The starting design was a 67-residue minibinder that laid two helices against a largely helical surface of its target, a ribbon-helix-helix CopG domain-containing protein from Lactobacillaceae. All structures and binding effects described here were computed, not observed.

Target sequence: MDTVRKDIRGLNPDVLDVIEKRAKREGVTSNDLLRELITNYARQIEEDSAAKILHTYLDDLIMANNNVVHGLNDNTIAIGEMFKIILARLEMYFPDLNDEVERIQKNARPQEKNLPKSIDFDEFE

Starting binder sequence: SMSPEERREKARPLIADLAALKALVEESLREIAEGDPDSPNSRVLRDIAEGYLVLLNALMKALRKIA

Backbone model:
Amino acid sequence: MDTVRKDIRGLNPDVLDVIEKRAKREGVTSNDLLRELITNYARQIEEDSAAKILHTYLDDLIMANNNVVHGLNDNTIAIGEMFKIILARLEMYFPDLNDEVERIQKNARPQEKNLPKSIDFDEFE
Amino acid sequence: SMSPEERREKARPLIADLAALKALVEESLREIAEGDPDSPNSRVLRDIAEGYLVLLNALMKALRKIA
Repeated sequence: MDTVRKDIRGLNPDVLDVIEKRAKREGVTSNDLLRELITNYARQIEEDSAAKILHTYLDDLIMANNNVVHGLNDNTIAIGEMFKIILARLEMYFPDLNDEVERIQKNARPQEKNLPKSIDFDEFE
Repeated sequence: SMSPEERREKARPLIADLAALKALVEESLREIAEGDPDSPNSRVLRDIAEGYLVLLNALMKALRKIA
């Protein structure tokens, strides 16, 4: 439990009284409420920074071209959806297909499954 | 439950569908190669497309064997 203590000086007593009355209404201590408020403000600072960076990045993409956000998703989604439809029909008619794919992968050389491009065939092409 | 002839009849259009999907993935790879192939987005698209090709080839090979 790595916590620290901070003494805060110069608090306006009227402001602190508002905090204490709210804590009492909510059934928590003033210390609990203040810790929550400090934590939430720190989170807001971090989120505002991340949101600003993201908005700037997205604006640049939109101004230059919006193809990165939509094109990637649309093309990948279309291929994936077609694949799912074909797989559903394959499983319906050929339920043993996945076992045979696994046997094909098991019988291939391990390097062909993992690193087929980087080893031998550059010299042939 | 299926006769050998029924298996071949069911397999033939599925093999054709897999081949058509493979052709779409290969066209995507050509478009990546003609554009900016070294951009981070193009690398992601290429890795996805190459993964699809590996799986499609294995499925077509397996289906031809068991049908």

Binder helix 1 ran along the target from F94 to I79, presenting L14, L18 and L21. Helix 2 ran back from target V68 and L72, past F83, to L97, E100 and I104. Each step made one substitution in the template, meaning the best binder up to that point.

Scoring K65->R suggested essentially unchanged binding, and the template stayed as it was. Arginine preserved the lysine's salt bridge to target E100 while its packing moved from E100 to I104. Either long, positive side chain appeared adequate at this end of helix 2.

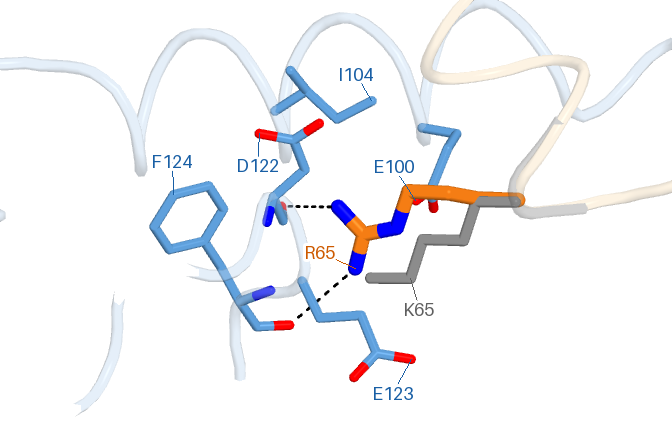
K65->R, with the old binder laid onto the new pose, the old side chain gray, the new one orange, and target residues, including E100 and I104, blue. Each close-up shows one of several predicted models, with close polar atoms joined by dashes; the discussion ignores those that don't recur across predictions.

For L21->H, the affinity prediction was a decline from the template. The helix 1 leucine had nestled among target I79, M82, F83 and I86, whereas the variant could not be placed reliably. A polar imidazole was probably a poor match for four nonpolar neighbours.

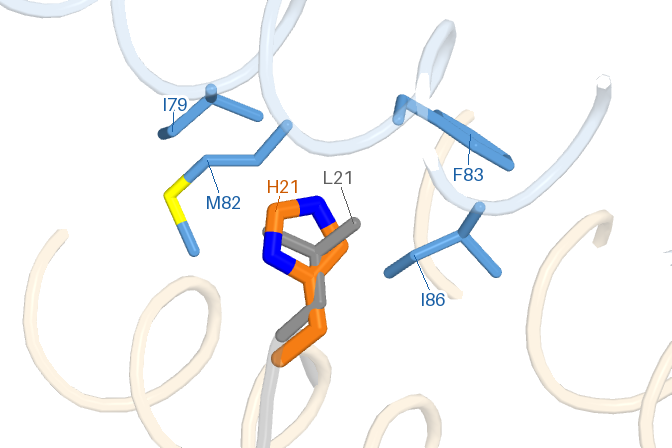
L21->H laid onto the earlier design's pose, with target I79, M82, F83 and I86.

The predicted affinity with L59->K trailed that of the template by a wide margin. From helix 2, the leucine had met target F83, L87 and L97; with lysine, no dependable binding arrangement emerged. The likely cost was burying a charge in a hydrophobic patch.

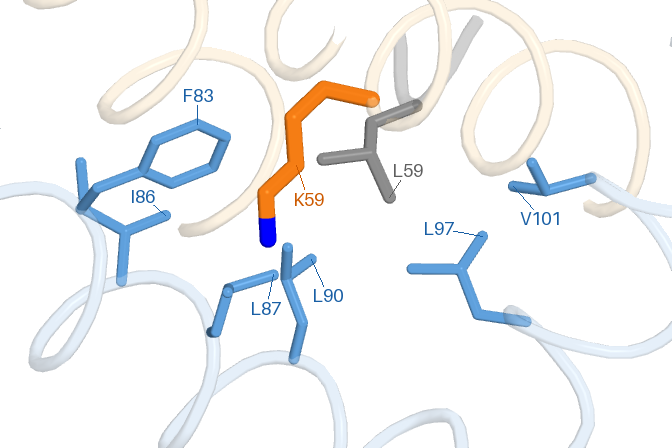
L59->K laid onto the earlier design's pose, among target residues including F83, L87 and L97.

The thing to know about L14->V is that it weakened the modelled interaction. L14 had reached from helix 1 to target R89, L90 and F94. The shorter valine may have been unable to span them, although the variant's placement was too uncertain to show this.

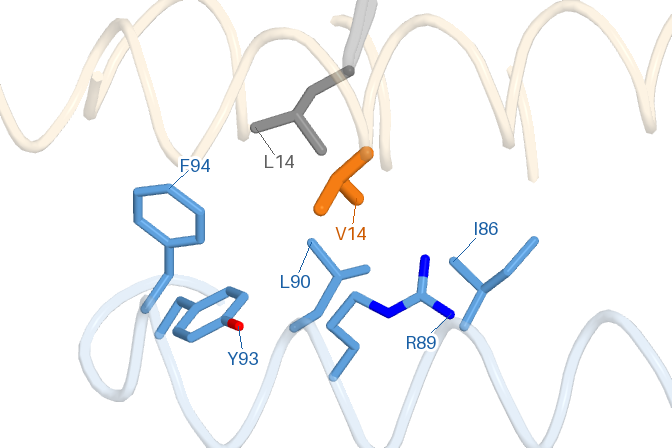
L14->V beside target I86, R89, L90, Y93 and F94.

Evaluating N41->S pointed to much the same predicted binding, so it was not adopted. The asparagine, early in helix 2, had rested on target V68, while serine made no lasting contact. That bit of packing seemed to contribute little.

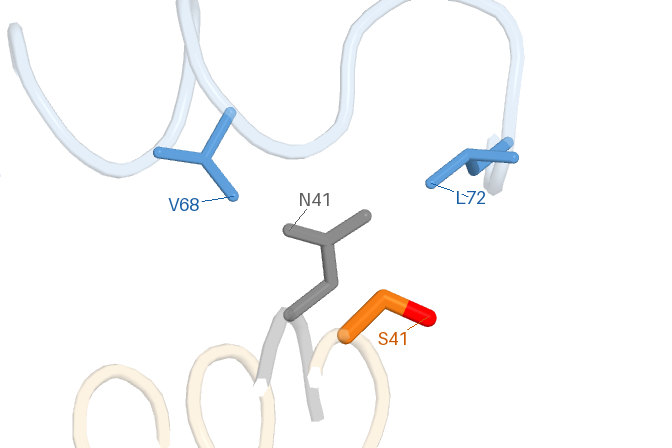
N41->S with target V68 and L72.

The affinity forecast for L18->F was a drop below the template. Leucine had fitted against target I86 and L90, and the phenylalanine variant yielded no trustworthy pose. Since both residues are hydrophobic, the trouble at this helix 1 site was plausibly the ring's bulk and rigidity.

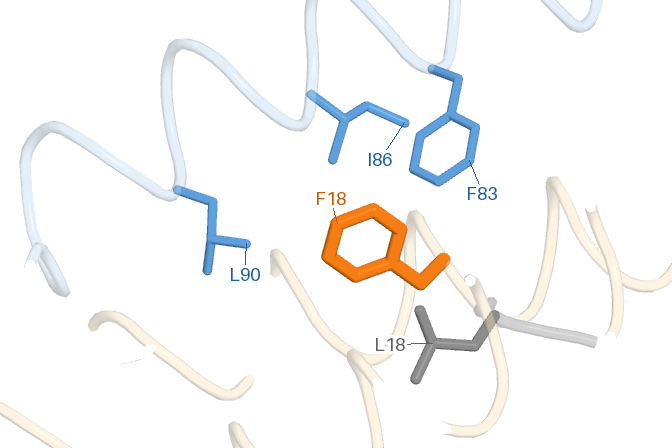
L18->F near target F83, I86 and L90.

The computed affinity conferred by L55->E exceeded that of the template, and this variant became the new template. Glutamate still leaned on target F83, as leucine had, and binder L59, one turn along helix 2, gained a contact with target V101. Glutamate's methylene groups can preserve packing while its carboxylate faces water or a polar neighbour such as target Q105, which may have suited the border of a hydrophobic patch.

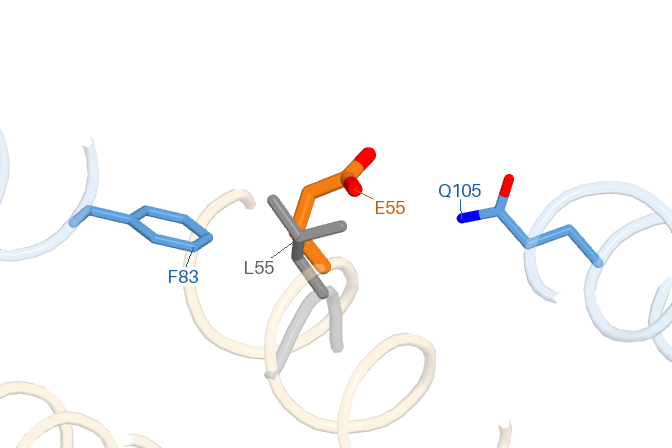
L55->E with target F83 and Q105.

The main point about L14->W is that it was predicted to weaken the interaction. Where leucine had touched target R89, L90 and F94, tryptophan left the binder without a convincing placement. With a smaller and a larger residue both faring worse, the site appeared to select for shape.

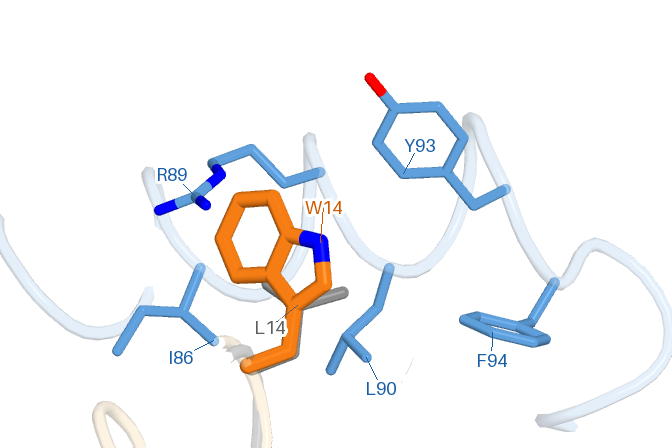
L14->W laid onto the earlier design's pose, with target I86, R89, L90, Y93 and F94.

Modelling E55->G suggested poorer binding, so E55 stayed. Glycine gave up the contact with target F83 and only grazed target L115, while binder L59 lost its hold on target L87 and V101. The position seemed to need a side chain that reached F83, and glycine's flexibility may also have loosened helix 2.

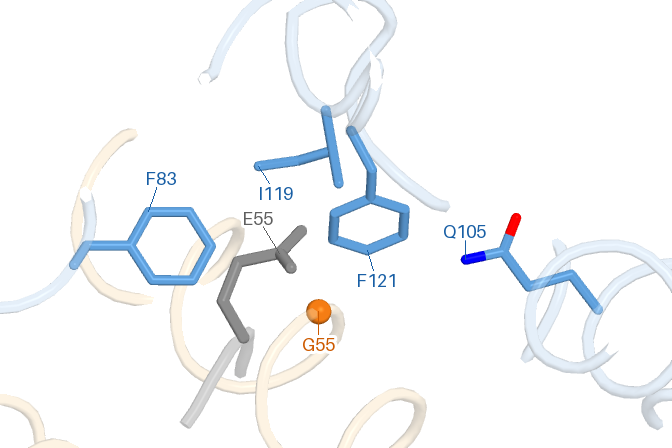
E55->G with target F83, Q105, I119 and F121.

For L45->N, the affinity prediction was a large improvement over the template, and the substitution was carried forward alongside E55. Leucine had simply lain against target L72 and T76. Asparagine retained the L72 contact and formed hydrogen bonds to target N73 and T76. Its amide, similar in size to the group it replaced, probably satisfied polar partners opposite the early part of helix 2 that leucine could only cover.

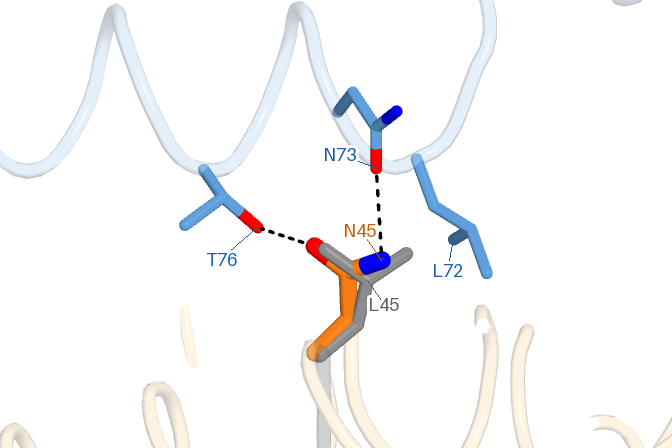
L45->N, with the old binder laid onto the new pose, beside target L72, N73 and T76.

The expected affinity with D47->A fell short of the template's. Neither residue at this helix 2 position held a steady contact with the target, yet the binder shifted and its A58 came against target Q105. The contacts did not explain the decline.

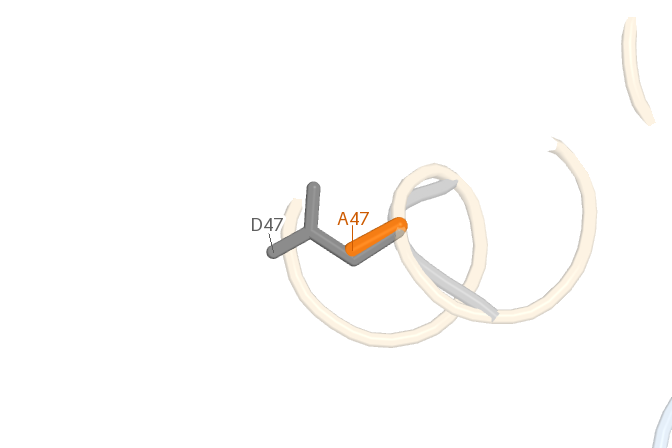
D47->A, with the old binder laid onto the new pose and no target residue near enough to draw.

What mattered about R7->M was that it greatly weakened the computed interaction. In the template, this helix 1 arginine lay on target F94 and formed a salt bridge with target D96; methionine kept only the F94 contact. The binder also moved: its E31 gained a hydrogen bond to target N75, and its N45 exchanged the existing bond to target N73 for bonds to the backbone of G71 and N73. Loss of the charge pair was the likeliest cause.

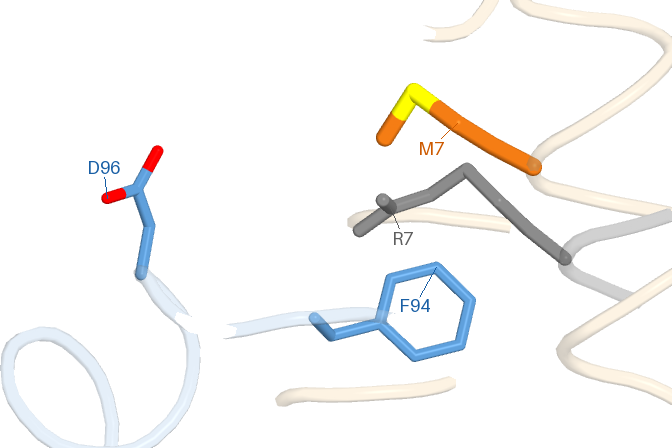
R7->M with target F94 and D96.

Scoring P13->E suggested no real change in predicted binding, and the template was retained. Proline had made no steady contact from helix 1, and glutamate only brushed target R89. The pose shifted, binder L63 lost target L90, and binder E31 and N45 changed their hydrogen bonds just as in the previous step. That this rearrangement came without a penalty here supported blaming the missing salt bridge for the R7->M result.

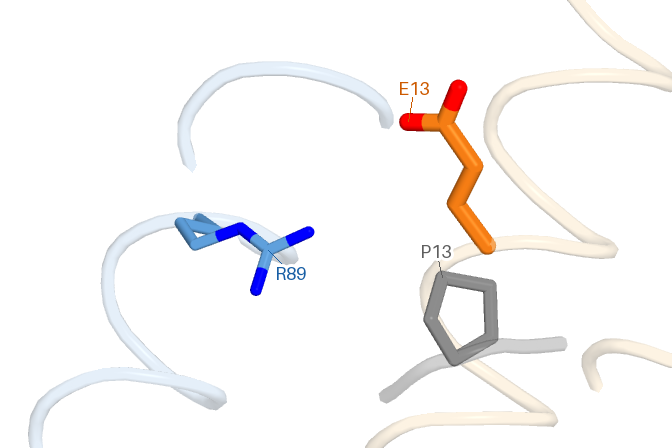
P13->E with target R89.

The affinity estimate for L14->I was a predicted decline from the template. Isoleucine kept target R89 and L90 but lost F94, and a new contact between binder N45 and target N73 did not compensate. Isoleucine matches leucine in volume but branches nearer the backbone, so this result, like those for valine and tryptophan, implied a preference for leucine's particular shape.

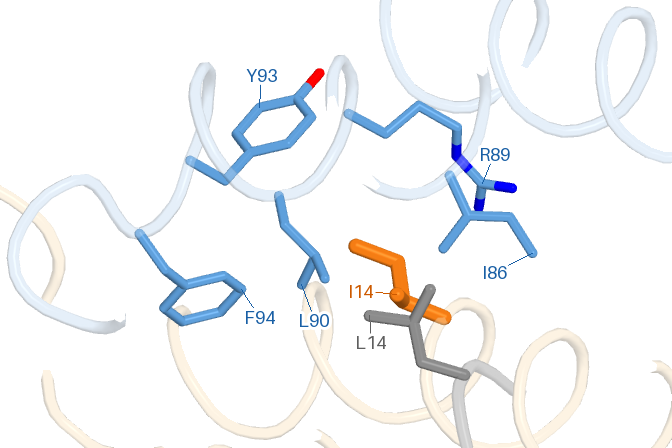
L14->I among target I86, R89, L90, Y93 and F94.

The modelled affinity with A62->L surpassed that of the template, and L62 joined N45 and E55 in the new template. Alanine, late in helix 2, had touched target E100 and V101, whereas leucine met L97 and E100. Elsewhere, binder V54 gained target A108 and binder I66 lost target L97. The larger side chain probably filled the space beside L97 more completely.

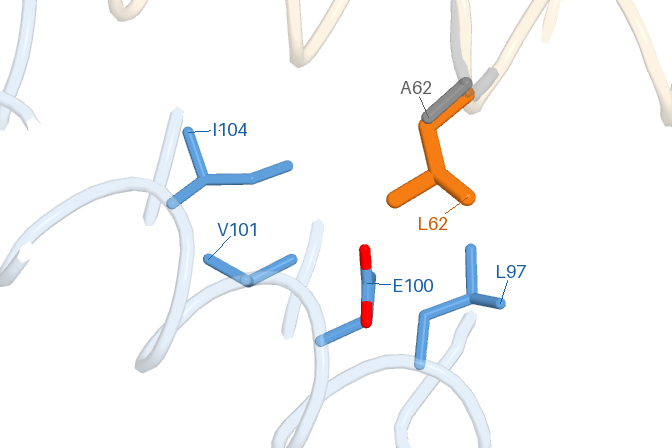
A62->L, with the old binder laid onto the new pose, beside target L97, E100, V101 and I104.

The thing to know about L56->I is that it left the predicted interaction about where it was, and it was not kept. Both isomers pressed on target F83 from helix 2, and binder L18 picked up a contact with the same ring. Branching seemed to matter less here than at binder position 14.

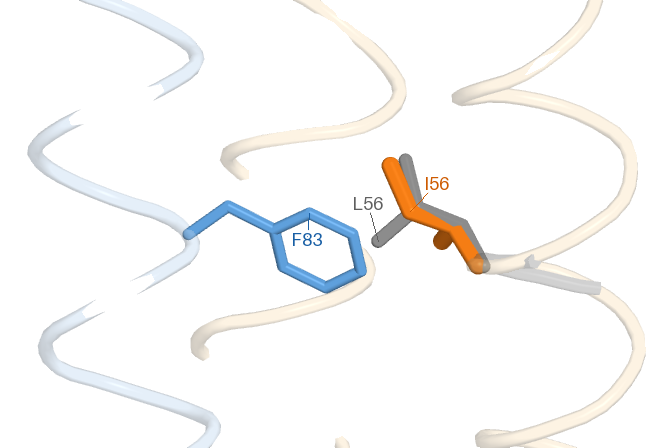
L56->I with target F83.

Scoring P13->E again, now on the template carrying L62, suggested that predicted binding was still about unchanged, so proline remained. Both residues merely skimmed target R89. Binder I66 regained target L97, while binder A11 and L63 lost target F94 and L90, respectively. Placing a negative charge near an arginine had not been enough to produce a salt bridge.

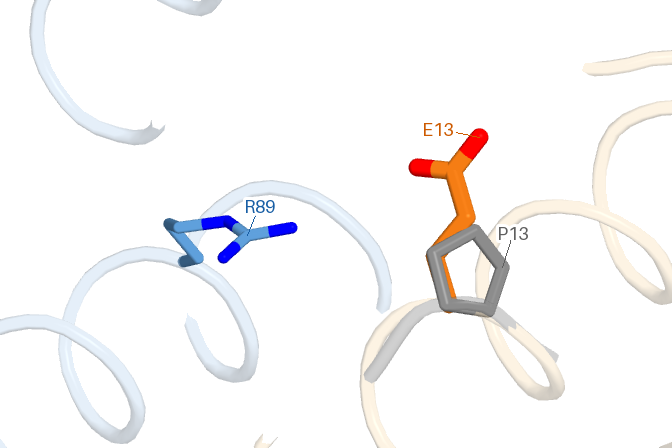
P13->E, with the old binder laid onto the new pose, near target R89.

The best design overall was L45->N/L55->E/A62->L. It was predicted to bind far better than the starting design, and its interface was modelled with confidence.

Final binder sequence: SMSPEERREKARPLIADLAALKALVEESLREIAEGDPDSPNSRVNRDIAEGYLVELNALMKLLRKIA

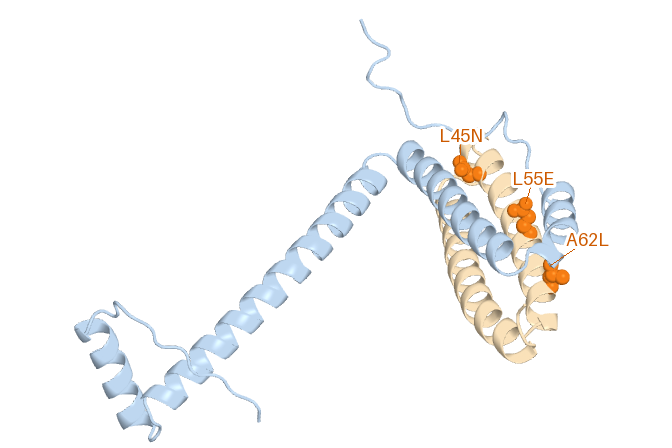
The whole final complex, with the target pale blue, the binder pale orange and the side chains that differ from the start as orange spheres.

Taken together, the predictions favored a closely fitted aliphatic core against the target's hydrophobic surface from I79 to V101. Binder L14, L18, L21 and L59 carried that core, and leucine outperformed every alternative tried at those positions. Leucine also did better than alanine at binder position 62, beside target L97, while position 56 accepted leucine or isoleucine.

Around the core, the predictions favored specific polar residues on the binder: asparagine at 45 to hydrogen-bond with target N73 and T76, arginine at 7 to pair with target D96, and glutamate at 55, which in the final design lay against target F83, Q105 and A108. Binder positions 13, 41 and 65 tolerated the substitutions tried. The changes to avoid were polar or charged residues at 21 and 59, aromatic bulk at 14 and 18, branching near the backbone at 14, glycine at 55 and loss of the charge at 7. The predictions also favored keeping binder D47 over alanine, even though it made no steady contact with the target.